# A minibinder against a DUF2524 family protein

The target is a DUF2524 family protein from Bacillaceae.

Target sequence: MVTNNELEHFLNKVQSVVDQGLDELLETKMIRENDPSDYSYIQFQLHELVEESDQLMKKFPDQHEQLSDVQQKIKEIQEVMVKGIF

Starting minibinder: NSLSRSERRLRRRKALIAIPIALILLLVEISNSPELKEAAEEAAEETREKVENAESEEEMEKVIEQTEELVIEVKREIAKLRH

The predicted pose of the binder on its target:
Amino acid sequence: MVTNNELEHFLNKVQSVVDQGLDELLETKMIRENDPSDYSYIQFQLHELVEESDQLMKKFPDQHEQLSDVQQKIKEIQEVMVKGIF
Amino acid sequence: NSLSRSERRLRRRKALIAIPIALILLLVEISNSPELKEAAEEAAEETREKVENAESEEEMEKVIEQTEELVIEVKREIAKLRH
């Protein structure tokens, strides 16, 4: 129960960051090319999610595979953002 | 780099559209639906191919519109799973 609540809270946070990122990135990219301010905020939030997923993997090793898969997807997004902006 | 202004804009838009495509795949990953994940990955791959093959701003605008539609569809399917 406690493990499920923390995992669910984390996944809800991931969804919230993704939802905000999709709304801002698609609209901003169509209107304001080369404005990295929204990318910096989303990049920071993705970094925080990676750190949180590391902590959760240590606390709940039986969920390591799911958390590692999510973390890997987040890291791929961070890499695409760095390459796309710079 | 000696790319023209329009070529530089097209190249940058191709790089930027990769971010929303990756974001919806993360959203699908956390949904824990193998069927939605498989469908979304197939749609994302098709969209990436269209991005790579786009040679004009008009083609790129179509791909952007298709990506926006894909985002809406994926969010709708995920909402169904949560309920």

All structures and binding outcomes here are computed rather than measured.

## The middle of helix 1

Should I19L+P20T be adopted, the target is predicted to be held more tightly. In the binder's first helix, I19 lies against target V80 and M81, whereas leucine reaches L25, M81 and I85. P20 only grazes target L22, while threonine settles against M30. Removing a mid-helix proline may also relax the backbone, but the two swaps cannot be credited separately. Both enter the template, the best design so far, on which each new one is built.

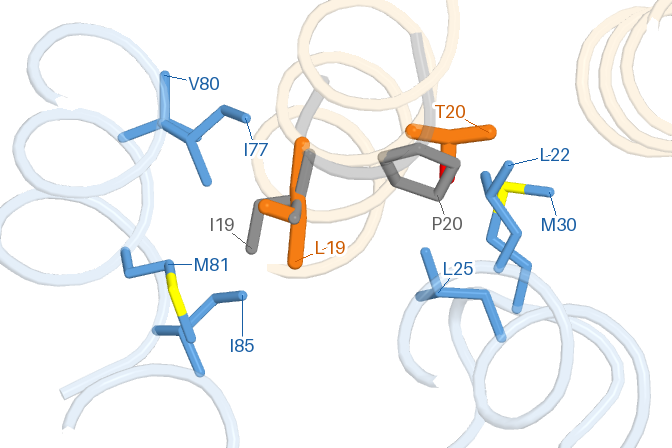
I19L+P20T near target L22, L25, M30, V80, M81 and I85, with old side chains gray, new ones orange and target residues blue. Dashes in these pictures mark polar contacts in a single prediction; the text counts only contacts that most of the models share.

For L26R+E68D, the predicted outcome is a large loss of affinity. Binder L26 sits among target V14, V18, V70, K73, I74 and I77, and arginine keeps only K73 and I77. On helix 3, D68 still touches target L26 and forms a salt bridge with R32. The likelier culprit is the arginine, which brings a positive charge to a greasy pocket bordered by a lysine.

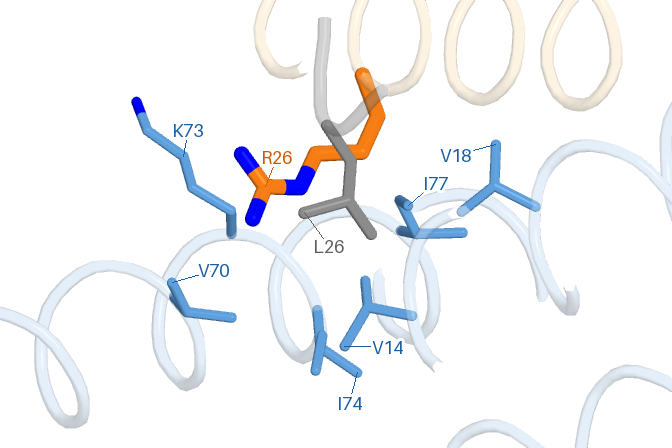
L26R with target V14, V18, V70, K73, I74 and I77.

## Helix 3 and the acidic patch

The K75R variant shows improved binding in the model. The binder's lysine pairs with target D23. Arginine keeps that salt bridge, adds one to D19, hydrogen-bonds to the D19 backbone and lies against L22. Its broad guanidinium group seems well suited to spanning aspartates a helical turn apart. R75 joins the template.

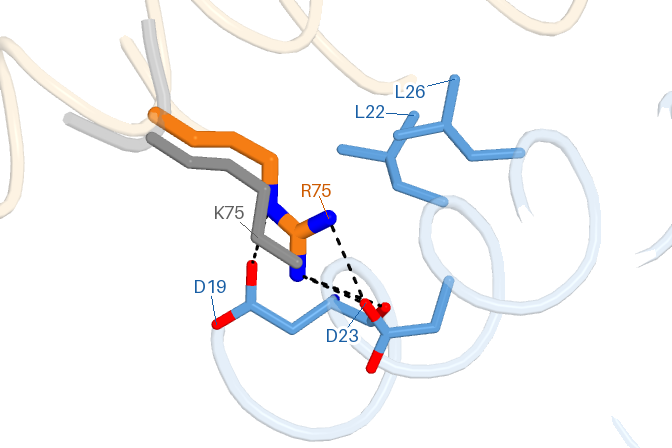
K75R with target D19, L22, D23 and L26.

## Along helix 1

Binding-wise, R12H+I30L is predicted to be essentially unchanged. Binder R12 rests on target N34 and P36, and histidine touches D35 in the same loop region instead. Farther along the helix, leucine keeps I30's contacts with target V14 and Q15 but lets go of V70. Both positions appear to have some latitude, and the template stays as it is.

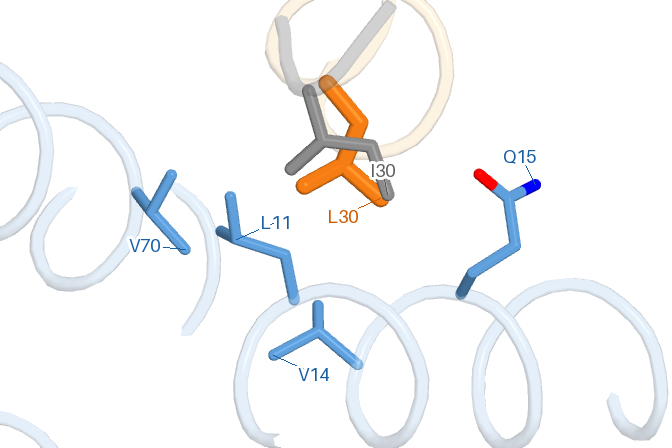
I30L with target L11, V14, Q15 and V70.

As for R9E+L16K, the binder is expected to hold the target much as the template does. Glutamate gives up R9's backbone hydrogen bond and packing with target N34, and sits near the like-charged E33. Binder L16 touches target M30, I31 and I85, while lysine lies along L25, M30 and N34 and hydrogen-bonds to the R32 backbone. Binder A18 and I21 also reach target F86, so gains may be offsetting losses.

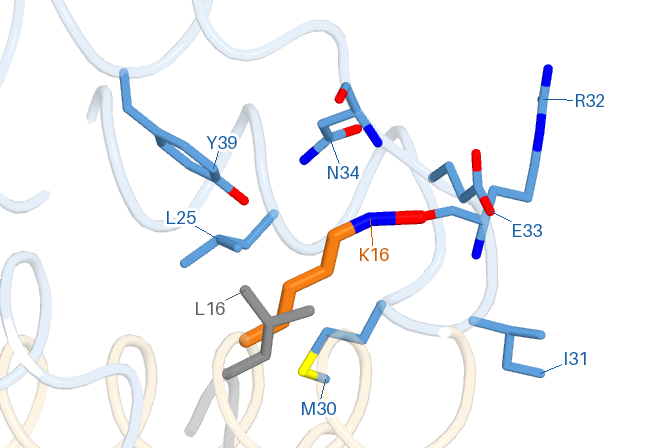
L16K with target L25, M30, I31, R32, N34 and Y39.

With R9F+L19D, the target should be held more weakly, according to the model. Phenylalanine loses R9's hold on target N34 and finds no lasting partner. Binder L19, now against target Y39, M81 and I85, becomes an aspartate that hydrogen-bonds to Y39 and touches L25 and M81 but not I85. Binder L16 also slips off target M30 and I85. A carboxylate is probably costly in this nonpolar setting, though either swap could contribute.

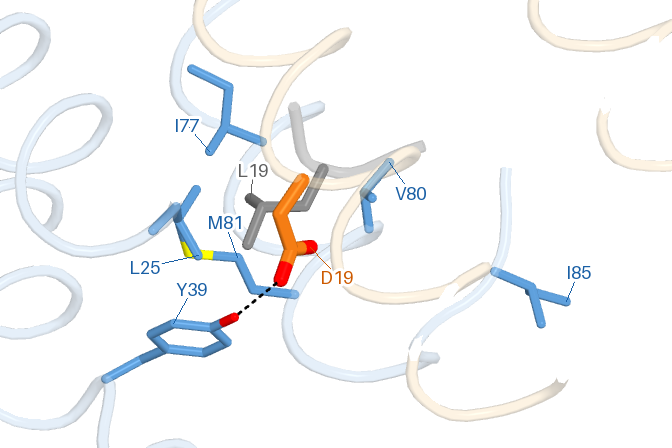
L19D with target L25, Y39, V80, M81 and I85.

## The flanks of the hydrophobic core

For L25N+R75M, the prediction is no real change in affinity. Binder L25 leans on target K73, which asparagine scarcely reaches. Methionine at 75 lies against target D19 and L22 but cannot form the salt bridges. That is surprising given K75R. New contacts may compensate, including binder L19 with target I77 and binder I72 with target L26, but the salt bridges do not look indispensable.

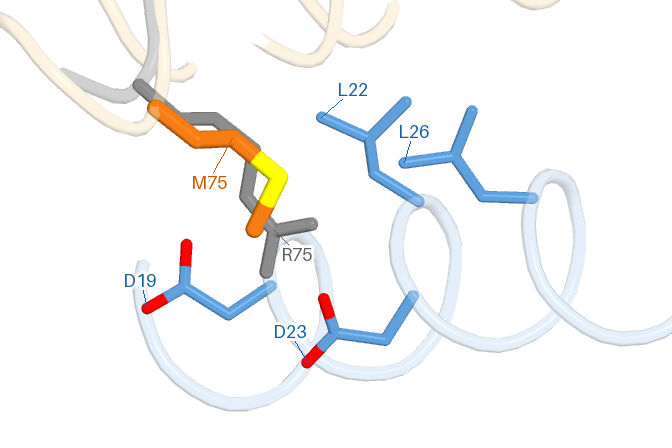
R75M with target D19, L22, D23 and L26.

The R13K+V71T variant shows about the same computed binding as the template. Binder R13 hydrogen-bonds to the backbone of target R32, whereas lysine merely brushes M30. On helix 3, threonine has nearly the shape of valine and covers the same target residues, L22 and L26, so a hydroxyl seems acceptable there. Neither swap is kept from this design.

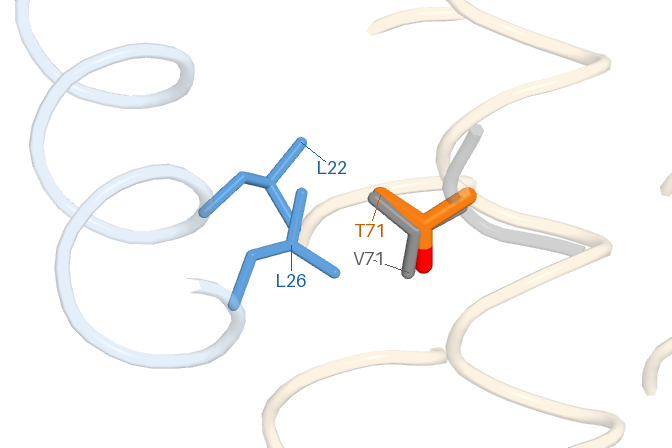
V71T with target L22 and L26.

In binding terms, L26P is predicted to be severely impaired. Of the target pocket that leucine fills, proline touches only K73. The binder shifts, its L16 and L19 leave target I85, and its I30 leaves V70. This lone swap shows how much depends on position 26, although proline probably does double damage by emptying the pocket and disturbing the helix.

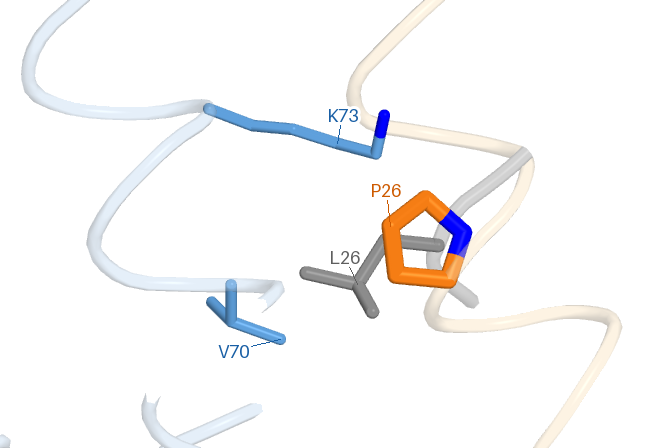
L26P near target V70 and K73, with the old binder laid onto the new pose.

## The target's loop and C-terminal end

Turning to R12W+L19M, the model has this binder gripping the target far more loosely. Tryptophan keeps R12's contact with target P36 but loses N34. Methionine at 19 retains target Y39 and M81 and trades I85 for L25 and V80. These modest changes do not explain so large a drop. Since histidine is tolerated at 12, tryptophan's bulk is one suspect, but methionine cannot be cleared.

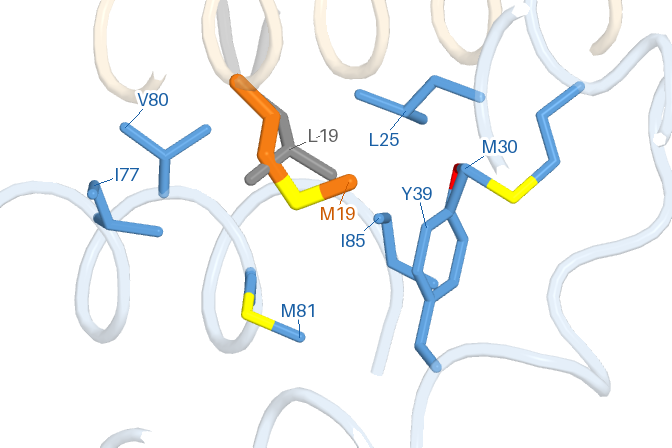
L19M with target L25, Y39, V80, M81 and I85.

Should I64L be adopted, the target is expected to be held about equally tightly. On helix 3, I64 touches I31 and R32 in the target's loop. Leucine moves over to M30, which binder T20 also contacts in this design. It looks like an even exchange of one small nonpolar contact patch for another.

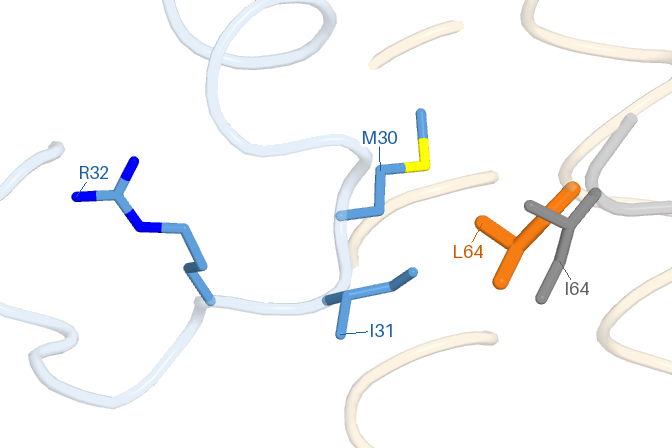
I64L with target M30, I31 and R32.

For R11Y+L16N, the computed outcome is little change in affinity. Binder R11 has no steady partner, while tyrosine hydrogen-bonds to the backbone of target K83. Asparagine at 16 keeps leucine's contacts with target M30 and I31, exchanges I85 for L25, and hydrogen-bonds to Y39 and the M30 backbone. As with lysine earlier, a polar side chain may be acceptable here because it finds hydrogen-bond partners.

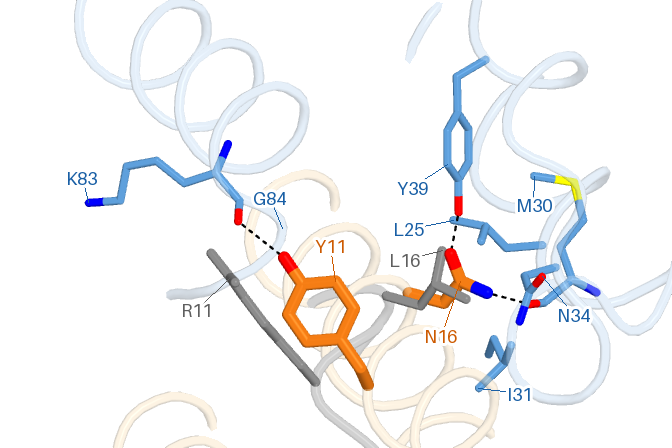
R11Y+L16N with target L25, M30, I31, Y39 and K83.

## The outer edges of helices 1 and 3

The R9L+R82T variant shows reduced binding in the prediction. Leucine at 9 loses the interactions with target N34 and only skims T28. Threonine at 82 loses arginine's hydrogen bond to target Q15, and binder L16 comes away from M30 and I85. Both designs with a hydrophobe at 9 fare worse while the one with glutamate holds level, which suggests a polar preference, though each carries a second swap.

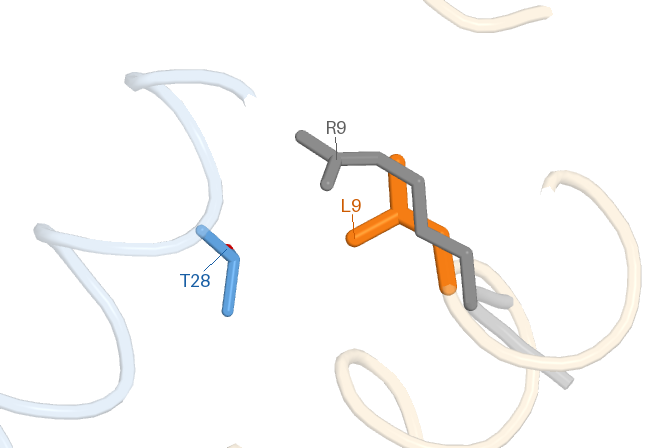
R9L near target T28, with the old binder laid onto the new pose.

Binding-wise, E68H is modelled as about level with the template. Binder E68 lies against target L26 and forms a salt bridge with R32, and histidine keeps only the L26 contact. Helix 1 meanwhile loses touch with target I85 and picks up F86. The salt bridge seems to contribute little, as is common for exposed ion pairs.

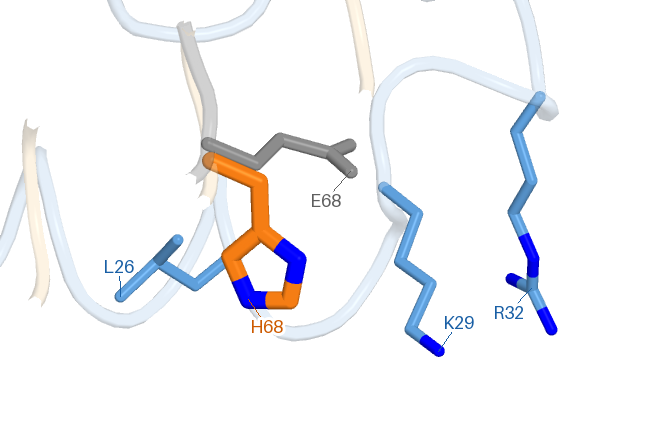
E68H with target L26, K29 and R32.

As for E68Q, the binder is again predicted to hold the target much like the template. Glutamine forfeits the salt bridge to target R32, stays on L26 and adds M30. Two single swaps now indicate that position 68 needs no negative charge. That tolerance also points toward L26R as the main problem in L26R+E68D.

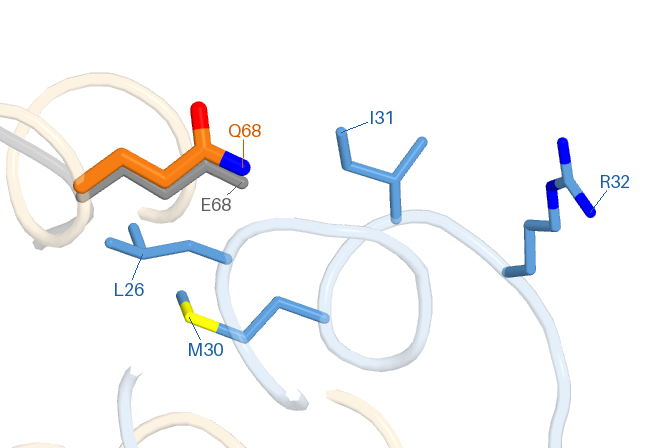
E68Q with target L26, M30, I31 and R32.

## The central groove

With L19I+I64N, the target should be held about as tightly, by the model's estimate. Isoleucine at 19 returns to target V80 and M81, giving up Y39 and I85. Asparagine at 64 replaces packing on target I31 and R32 with a hydrogen bond to the K29 backbone, and binder R9 gains a salt bridge to E33. Restoring isoleucine at no evident cost hints that P20T mattered in the first design, unless these new polar contacts mask a loss.

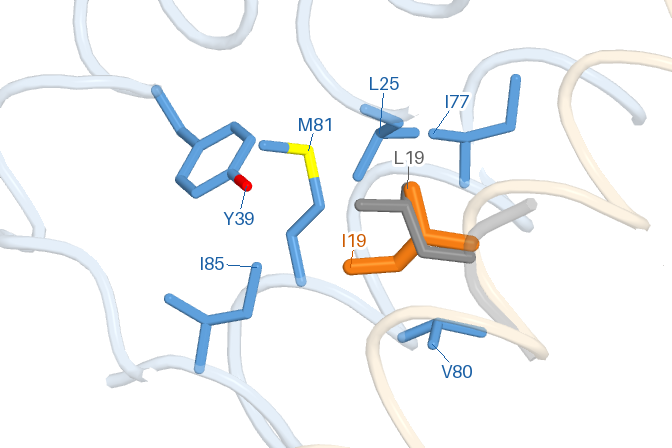
L19I with target L25, Y39, V80, M81 and I85.

For L23I+L26Q, the predicted outcome is a steep loss of affinity, and the binder docks differently. Binder L23 rests on target V18, L22 and I77, but isoleucine ends up by L11, V14 and Q15. Glutamine at 26 leaves the pocket for target L11, Q66 and L67, with a hydrogen bond to Q63. L23I may contribute, but every design lacking binder L26 fares much worse, suggesting that this leucine anchors the pose.

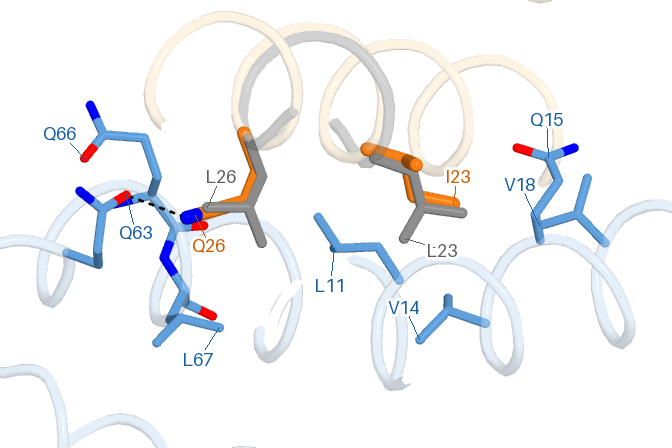
L23I+L26Q with target L11, V14, Q15, V18, Q63, Q66 and L67, the old binder laid onto the new pose.

## The far end of helix 3

The I78A+R82E variant shows essentially unchanged binding in the model. Binder I78 only grazes target Q15, and alanine makes no lasting contact. Glutamate at 82 reduces arginine's hydrogen bond with Q15 to a glancing touch. Neither original side chain seems essential, which makes R9L the more plausible cause of the drop with R9L+R82T.

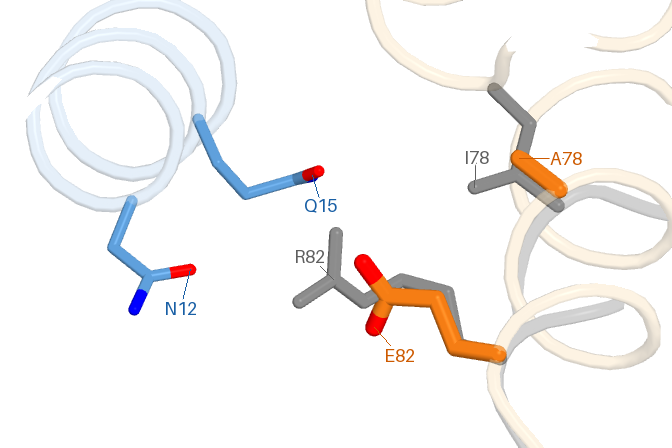
I78A+R82E with target N12 and Q15.

In binding terms, V71T+I78V is predicted to be improved. Threonine at 71 covers target L22 and L26 as valine does, and valine at 78 brushes Q15 as lightly as isoleucine does, so their own contacts do not explain the gain. Elsewhere, binder R82 forms a salt bridge with target E8, R75 lies against D19, and E29 touches V70, perhaps reflecting a subtle reseating. V71T brings no gain alongside R13K, and neither swap is tested alone. Both are carried forward.

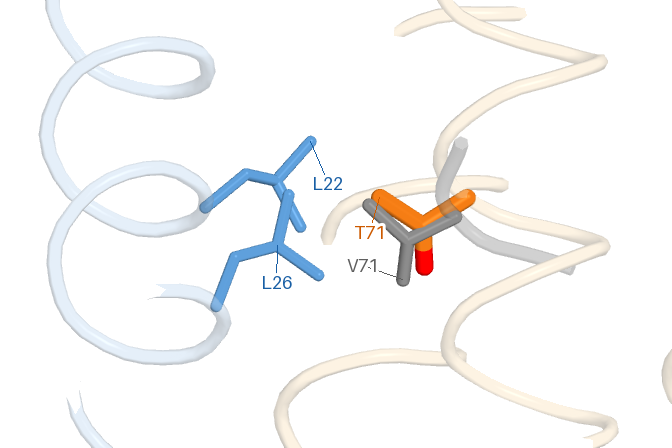
V71T with target L22 and L26.

## What the target wants

The best design carries I19L+P20T+V71T+K75R+I78V. It is predicted to bind far better than the starting minibinder, with a confidently modelled interface.

Final sequence: NSLSRSERRLRRRKALIALTIALILLLVEISNSPELKEAAEEAAEETREKVENAESEEEMEKVIEQTEELTIEVRREVAKLRH

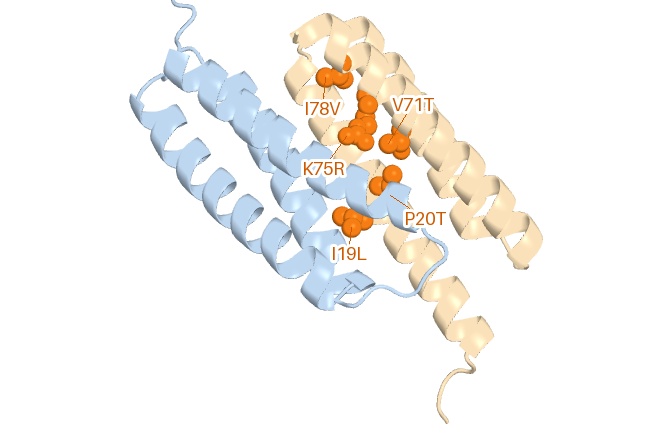
The final complex, with the target pale blue, the binder pale orange and side chains that differ from the start as orange spheres.

Above all, the predictions favor leucine at binder position 26, filling the pocket of target V14, V18, V70, K73, I74 and I77. A nonpolar stripe on helix 1 surrounds it: binder L23 meets target V18, L22 and I77, L27 meets Q15 and V18, and I30 meets V14, Q15 and V70. Position 19 does well with leucine or isoleucine against target V80 and M81, and the favored designs have threonine rather than proline at 20, beside target M30.

On helix 3, the predictions prefer arginine to lysine at 75, facing target D19 and D23, although methionine holds level in one pairing. A small branched residue suits 71 over target L22 and L26, and the best design combines threonine there with valine at 78. Binder positions 16, 64 and 68, near the target's loop, accept varied side chains, including polar ones, with no net gain.

The predictions argue most strongly against arginine, glutamine or proline at binder position 26. On the less certain evidence of paired swaps, they also discourage aspartate or methionine at 19, tryptophan at 12, isoleucine at 23 and hydrophobic residues at 9.